# A minibinder for an Enterobacteriaceae NAD-binding oxidoreductase

Target sequence: MGTRLRIGVVGLGSIAQKAWLPVLGAAESWTLQAAWSPGKEKALRICETWRMPYADSLDALAAQCDAVFVHTSTASHYEVVNPLLNAGVHVCVDKPLADKLSEAETLVELAARRRLTLMVGF

Starting binder: SRFRERYRVEVRRFDLAGLPAYAFIAPPRGSEEPARLIELVLEGELTPEQIRAFVRIFEEFVQ

Predicted starting complex, target first:
């Protein structure tokens, strides 16, 4: 019996709430495990609204998830995706992967070294 | 480009609940390891059903 993929969410802005949370929160072959976002007070209210657990930090989210969907601003992609990959977490992130080519190359190489999936969305 | 020196690029077609979509998949050169970088090439806003299909594609690459 396989286990369900534990999916976390980083970033709780309009796109995450309108497009992604309704889909990720529906019962499927995965579990919406938890979310984290900078700005804890607002993030807690959003998590309460969507009835999903809030993780106390990015590291705490990573520790309980197999994969994380990242819906933060492009400028923050590197600082979010890098620690997730270093924690052994598969990542799906909104395009573009990063603001700088050097950051994007670093993330791709890190995912390859750690044998993790890095998927860039739409 | 330096990227192409380390990675080969494949194009794979996916069905997003009836919408054909294409992904660039970049496995490492000289390795039988599966692709680790996937970039979906798609324009516009997706329906919830199409987003669900996207998540299932991600699951397939993770597992």
């Amino acid at each position: 019996m396989g286990t369900r993929l534990r999916i976390g969410v980083v970033g709780l802005g309009s796109i995450a709430q309108k497009a992604w949370l309704p889909v990720l929160g529906a019962a499927e072959s995965w579990t919406l495990q938890a979310a984290w976002s900078p700005g804890k007070e607002k993030a807690l209210r959003i998590c309460e609204t969507w009835r999903m657990p809030y993780a106390d930090s990015l590291d705490a989210l990573a520790a309980q998830c197999d994969a994380v969907f990242v819906h933060t601003s492009t400028a923050s992609h590197y600082e979010v995706v890098n620690p997730l990959l270093n924690a052994g977490v598969h990542v799906c992130v909104d395009k573009p992967l990063a603001d700088k080519l050097s950051e994007a190359e670093t993330l791709v190489e890190l995912a390859a070294r750690r044998r993790l999936t890095l998927m860039v969305g739409f | 480009s330096r990227f192409r020196e380390r990675y080969r690029v494949e194009v794979r077609r996916f069905d997003l609940a009836g919408l054909p979509a294409y992904a660039f998949i970049a496995p490492p050169r000289g390795s039988e390891e599966p692709a680790r970088l996937i970039e979906l090439v798609l324009e516009g806003e997706l329906t919830p059903e199409q987003i669900r299909a996207f998540v299932r594609i991600f699951e397939e690459f993770v597992q």

Every structure here, and every gain, loss or tie in binding, was computed rather than measured.

## Design 1: E39D

The binder's E39, in its third strand, rested against the target's V120. Shortening it to aspartate left predicted binding about the same, so the starting binder remained the running best.

D39 gave up V120 and formed a salt bridge with the target's K95, while the binder's E33 picked up packing against the target's R115. An exposed ion pair has to compete with water, and this one may have done no more than repay the lost contact.

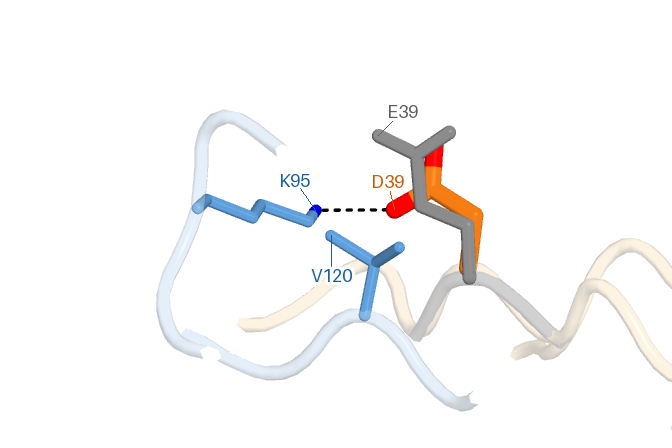
E39D beside the target's K95 and V120, with the old side chain in gray, the new one in orange and target residues in blue. Each close-up shows one of several predicted models, with close polar atoms joined by dashes; the text follows the consensus of the predictions, so the two can differ.

## Design 2: I51R

I51, in the binder's helix, sat against A19, W20 and V23 on a helix of the target. With arginine there, the design was expected to be a weaker binder, and the edit was dropped.

R51 could not be placed with confidence, so its contacts are unknown. The likely trouble was putting a long, charged side chain on a nonpolar patch that offered nothing to offset the charge.

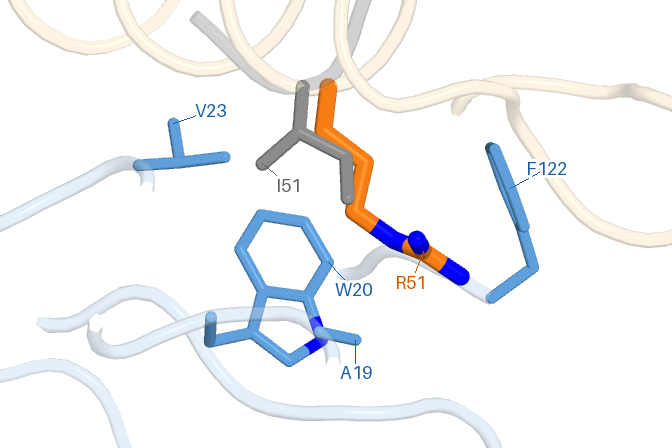
I51R with the target's A19, W20, V23 and F122.

## Design 3: E33D

From a binder loop, E33 made a salt bridge with the target's R115. Aspartate made no appreciable difference to predicted binding, and the running best stood.

D33 formed the same salt bridge. The loop could presumably accommodate a side chain one methylene shorter, making the exact reach of the acid unimportant.

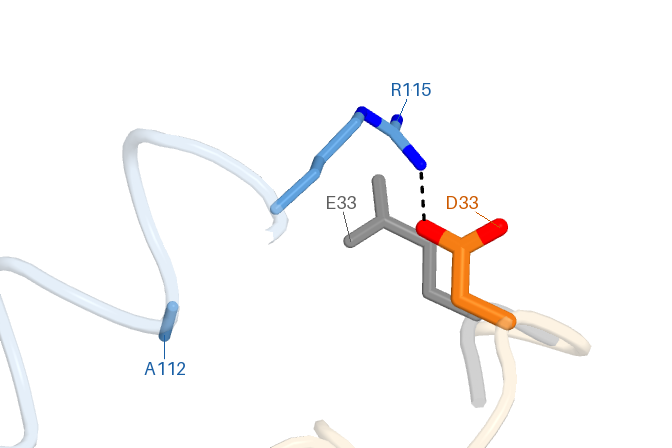
E33D near the target's A112 and R115.

## Design 4: L46E

L46 lay in the loop leading into the binder's helix and touched the target's F122. Predicted binding was weaker with glutamate, which was not kept.

E46 still reached F122, but a carboxylate is a poor substitute for leucine's methyl groups beside an aromatic ring, and that probably accounted for the loss. There were shifts elsewhere too: the binder's V55 gained the target's W20, while its E39 left the target's V120 and its R52 lost the salt bridge to the target's E28.

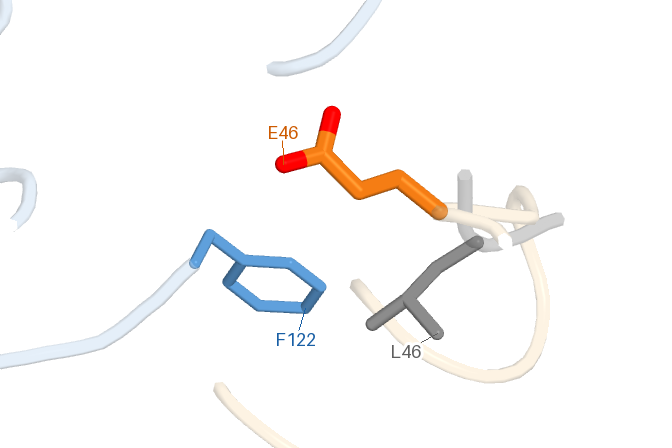
L46E next to the target's F122.

## Design 5: I51V

This edit returned to the binder's I51 and its contacts with the target's A19, W20 and V23, this time with valine. Predicted binding was essentially unchanged, and isoleucine stayed in the running best.

V51 held W20 and V23 but no longer reached A19. Taken with the arginine result, this suggested that nonpolar cover for W20 and V23 mattered more than isoleucine's extra carbon.

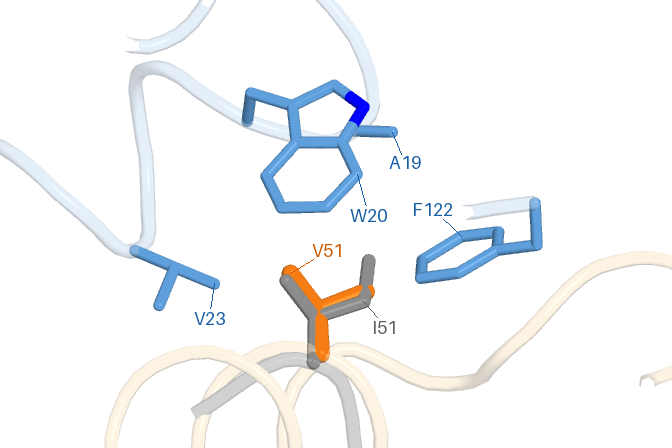
I51V with the target's A19, W20, V23 and F122.

## Design 6: V55I

One helical turn along, the binder's V55 nestled against the target's L24, W30 and F69. The isoleucine variant was expected to bind about as well as the running best and did not replace it.

I55 kept all three partners and added the target's W20 and V23. The site apparently had room for another carbon, but touching more residues did not translate into a predicted gain.

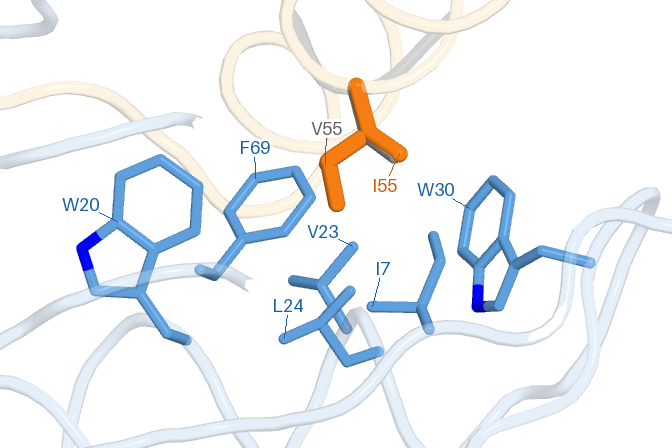
V55I among the target's I7, W20, V23, L24, W30 and F69.

## Design 7: L42K

L42, in the loop just past the binder's third strand, leaned on the target's F122. Lysine made predicted binding far weaker and was discarded.

The position of K42 was too uncertain to assign contacts. A flexible chain ending in a charge plausibly made poor cover for the phenyl ring, although the structure could not confirm this or explain why the drop was so large.

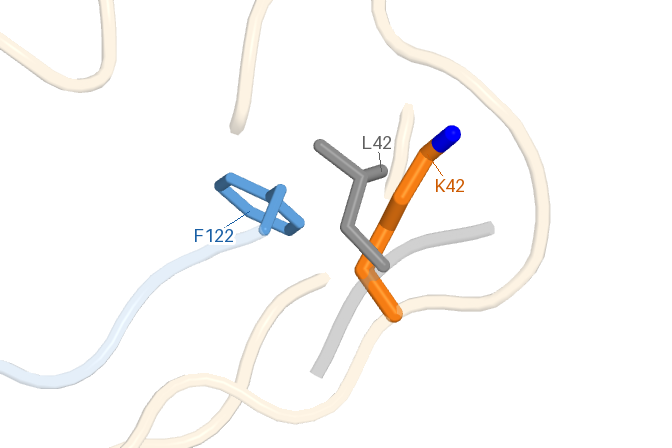
L42K beside the target's F122.

## Design 8: L37A

On the binder's third strand, L37 contacted both V108 in a target helix and L118 in a target strand. Cutting it back to alanine gave what was expected to be a weaker binder, so leucine was retained.

No reliable placement emerged for A37. A single methyl group could hardly span those two residues, and I would attribute the result to lost hydrophobic packing.

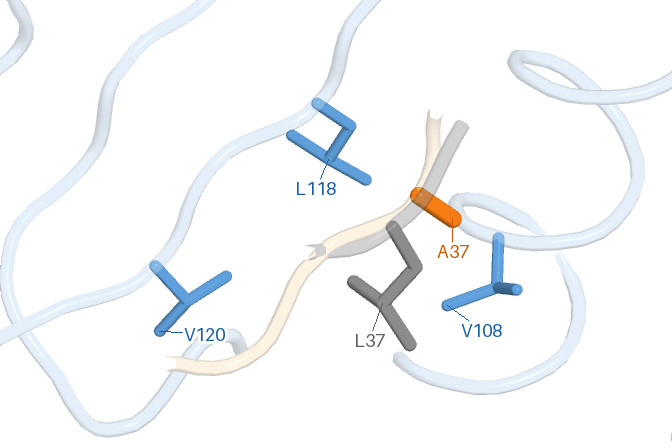
L37A with the target's V108, L118 and V120.

## Design 9: L37H

The same binder leucine, between the target's V108 and L118, was next changed to histidine. Predicted binding came out weaker, leaving the running best as it was.

H37 touched V108 but not L118, and the binder's R52 lost its salt bridge to the target's E28. Histidine has the bulk that alanine lacks, but it is flat and polar. Together the two variants suggested a need for an aliphatic side chain large enough to meet both partners.

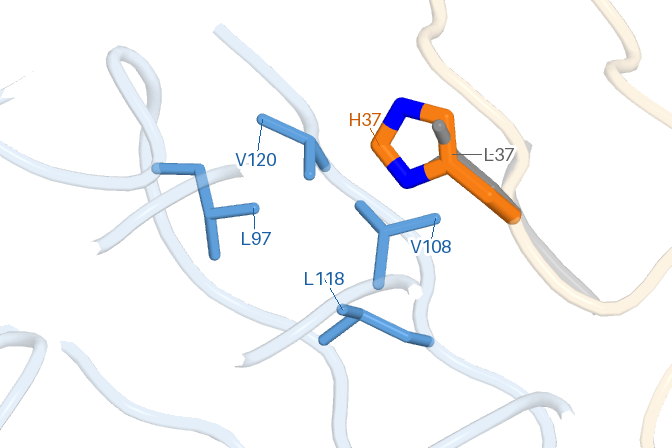
L37H among the target's L97, V108, L118 and V120.

## Design 10: F58I

The binder's F58 projected from the helix onto the target's sheet and adjoining loop, contacting A67, F69, H90, V91, C92, T117 and M119. Isoleucine weakened predicted binding and was not carried forward.

The model left I58 without a dependable position. Being hydrophobic was apparently not enough here: a smaller, β-branched side chain probably could not cover the broad surface that the ring had occupied.

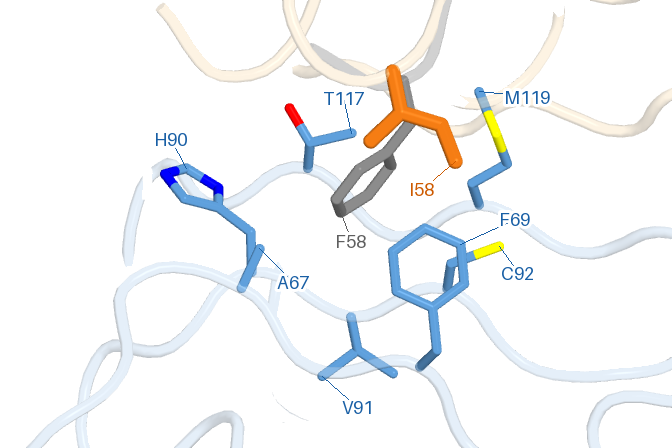
F58I surrounded by the target's A67, F69, H90, V91, C92, T117 and M119.

## Design 11: R52A

R52, on the binder's helix, lay against the target's V23 and E28 and formed a salt bridge with the latter. The alanine design was expected to be a weaker binder, and arginine stayed.

A52 only grazed V23. Elsewhere, the binder's V55 gained the target's W20 and its R36 lost packing against the target's R115. Arginine supplies both a charge and a long aliphatic stem, and since alanine removed both, either could have mattered.

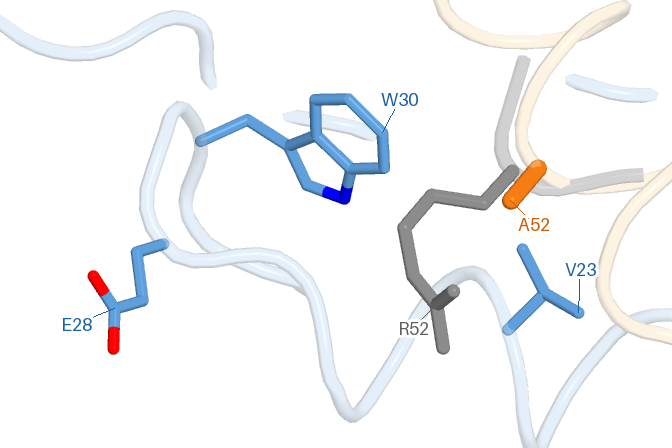
R52A near the target's V23, E28 and W30.

## Design 12: L42Y

Here the binder's L42, the loop residue resting on the target's F122, became tyrosine. Predicted binding was stronger, and this design became the running best.

Y42 made a hydrogen bond to the backbone of F122 in place of leucine's packing. The gain came even though the binder's R6 and E33 lost their salt bridges to the target's E109 and R115, and its R36 lost the target's L116. Unlike lysine, tyrosine offers a polar group on a rigid, uncharged and largely nonpolar frame, which may have suited this spot.

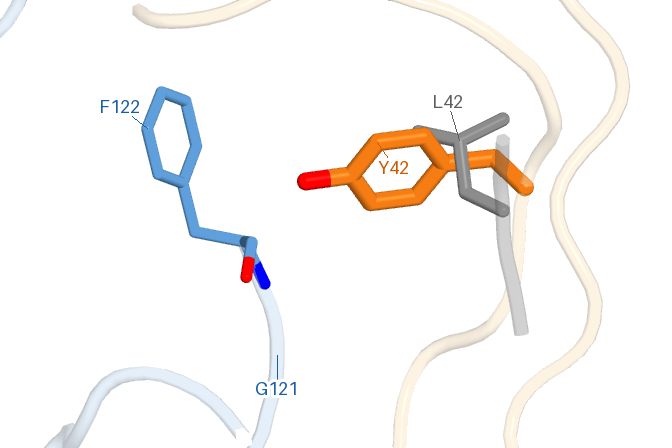
L42Y beside the target's G121 and F122.

## Design 13: I57Y

In the running best, now carrying L42Y, the binder's helical I57 only brushed the target's M119. Tyrosine at this position gave weaker predicted binding and was set aside.

Y57 made no more of M119 than isoleucine had. The binder's R36 regained the target's L116, but its L46 lost the target's F122 and its F58 lost the target's T117. The larger ring may have disturbed nearby packing while adding none of its own.

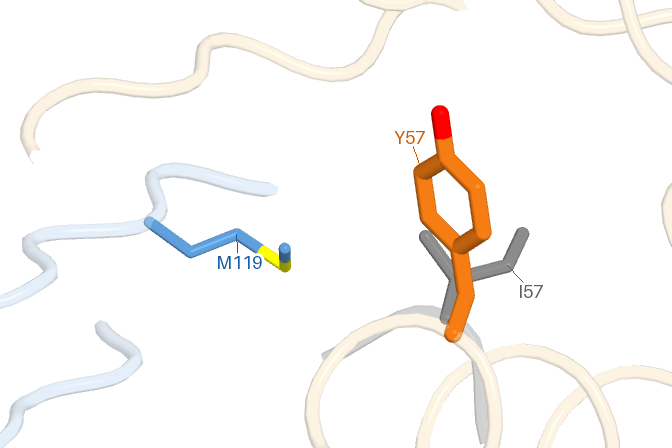
I57Y next to the target's M119.

## Design 14: L46V

The binder's L46, still against the target's F122, was changed to valine. This design was expected to be a far weaker binder, so the running best kept its leucine.

V46 still touched F122. The binder's E33, F54 and I57 gained contacts with the target's R115, F122 and M119, respectively, while its R56 lost a salt bridge to the target's E28 and its V62 left the target's T117. These shifts did not explain so large a fall. Since both glutamate and valine did worse, the site probably depended on leucine's length and shape as well as its nonpolar character.

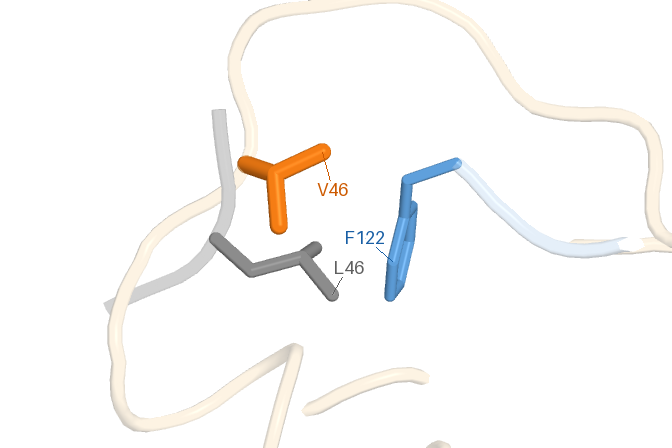
L46V against the target's F122.

## Design 15: I38L

The binder's I38 paired its strand with the target's through backbone hydrogen bonds to L118 and V120, and its side chain met the target's M119. With leucine, predicted binding was weaker, and the edit was not taken up.

L38 preserved all of these contacts, though the binder's L46 lost the target's F122. The local contacts therefore offered no explanation. One possibility is that β-branched isoleucine, which favors strands more than leucine does, held this segment in better shape.

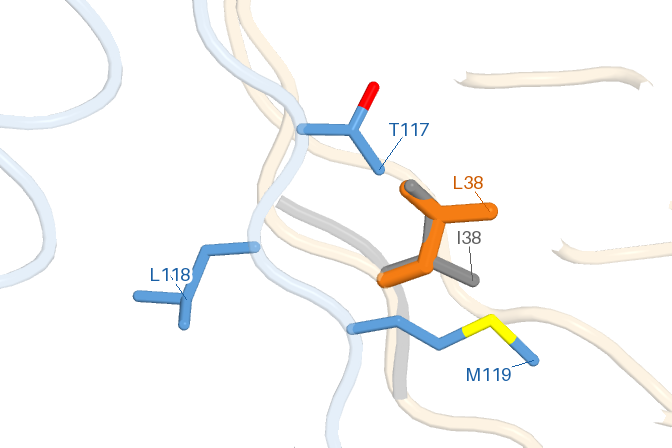
I38L alongside the target's T117, L118 and M119.

## Design 16: P27S

P27, in the binder's second strand, had no persistent contact with the target. Serine there made predicted binding stronger, and the edit joined L42Y in the running best.

S27 had no lasting target contact either, but the interactions lost with L42Y returned: the salt bridges from the binder's R6 and E33 to the target's E109 and R115, and the packing of its R36 against the target's L116. The effect was presumably indirect. Replacing proline frees the backbone and restores an amide hydrogen, which may have let the strand and the following loop settle differently.

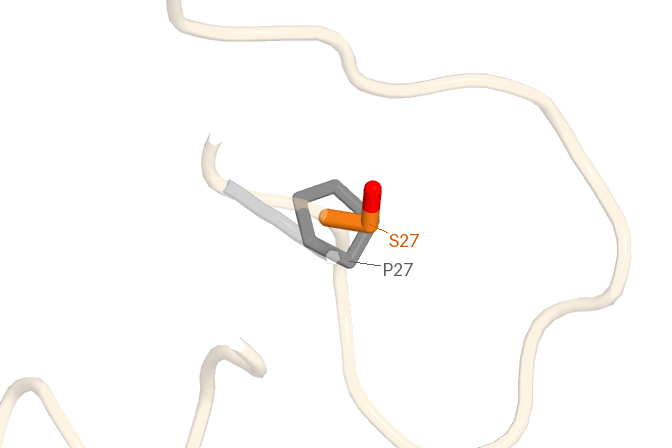
P27S, with no target residue close enough to be drawn.

## The final design: L42Y+P27S

The best design overall carried L42Y+P27S. It was expected to be a far stronger binder than the start, and its interface was modelled with confidence.

Final binder: SRFRERYRVEVRRFDLAGLPAYAFIASPRGSEEPARLIELVYEGELTPEQIRAFVRIFEEFVQ

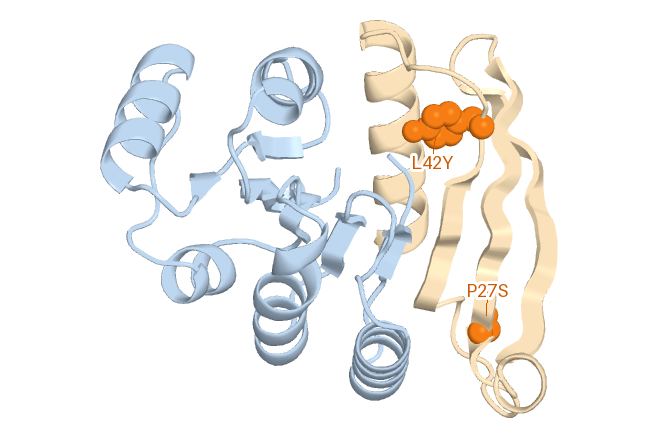
The whole final complex, with the target in pale blue, the binder in pale orange and the side chains that differ from the start as orange spheres.

## What this target wants from a binder

The predictions favored a binder that paired a strand with the target's L118 to V120 and laid a helix across the neighboring hydrophobic surface. On the binder's strand, R36, I38 and L40 supplied the backbone hydrogen bonds, with isoleucine preferred to leucine at 38 and leucine at 37 bridging the target's V108 and L118. On its helix, the preference was for phenylalanine at 58, a branched nonpolar residue at 51 and 55, and arginine over alanine at 52. The binder's F54 and V62 extended that face but were never varied.

Near the target's F122, the predictions favored leucine at binder position 46 and tyrosine at 42, although the tyrosine's hydrogen bond was not evident in the final model. Away from the interface, serine was preferred to proline at 27. Either acid served at binder positions 33 and 39.

The changes to avoid, on these predictions, were charges at binder positions 42, 46 and 51, smaller side chains at 37, 46 and 58, histidine at 37 and tyrosine at 57.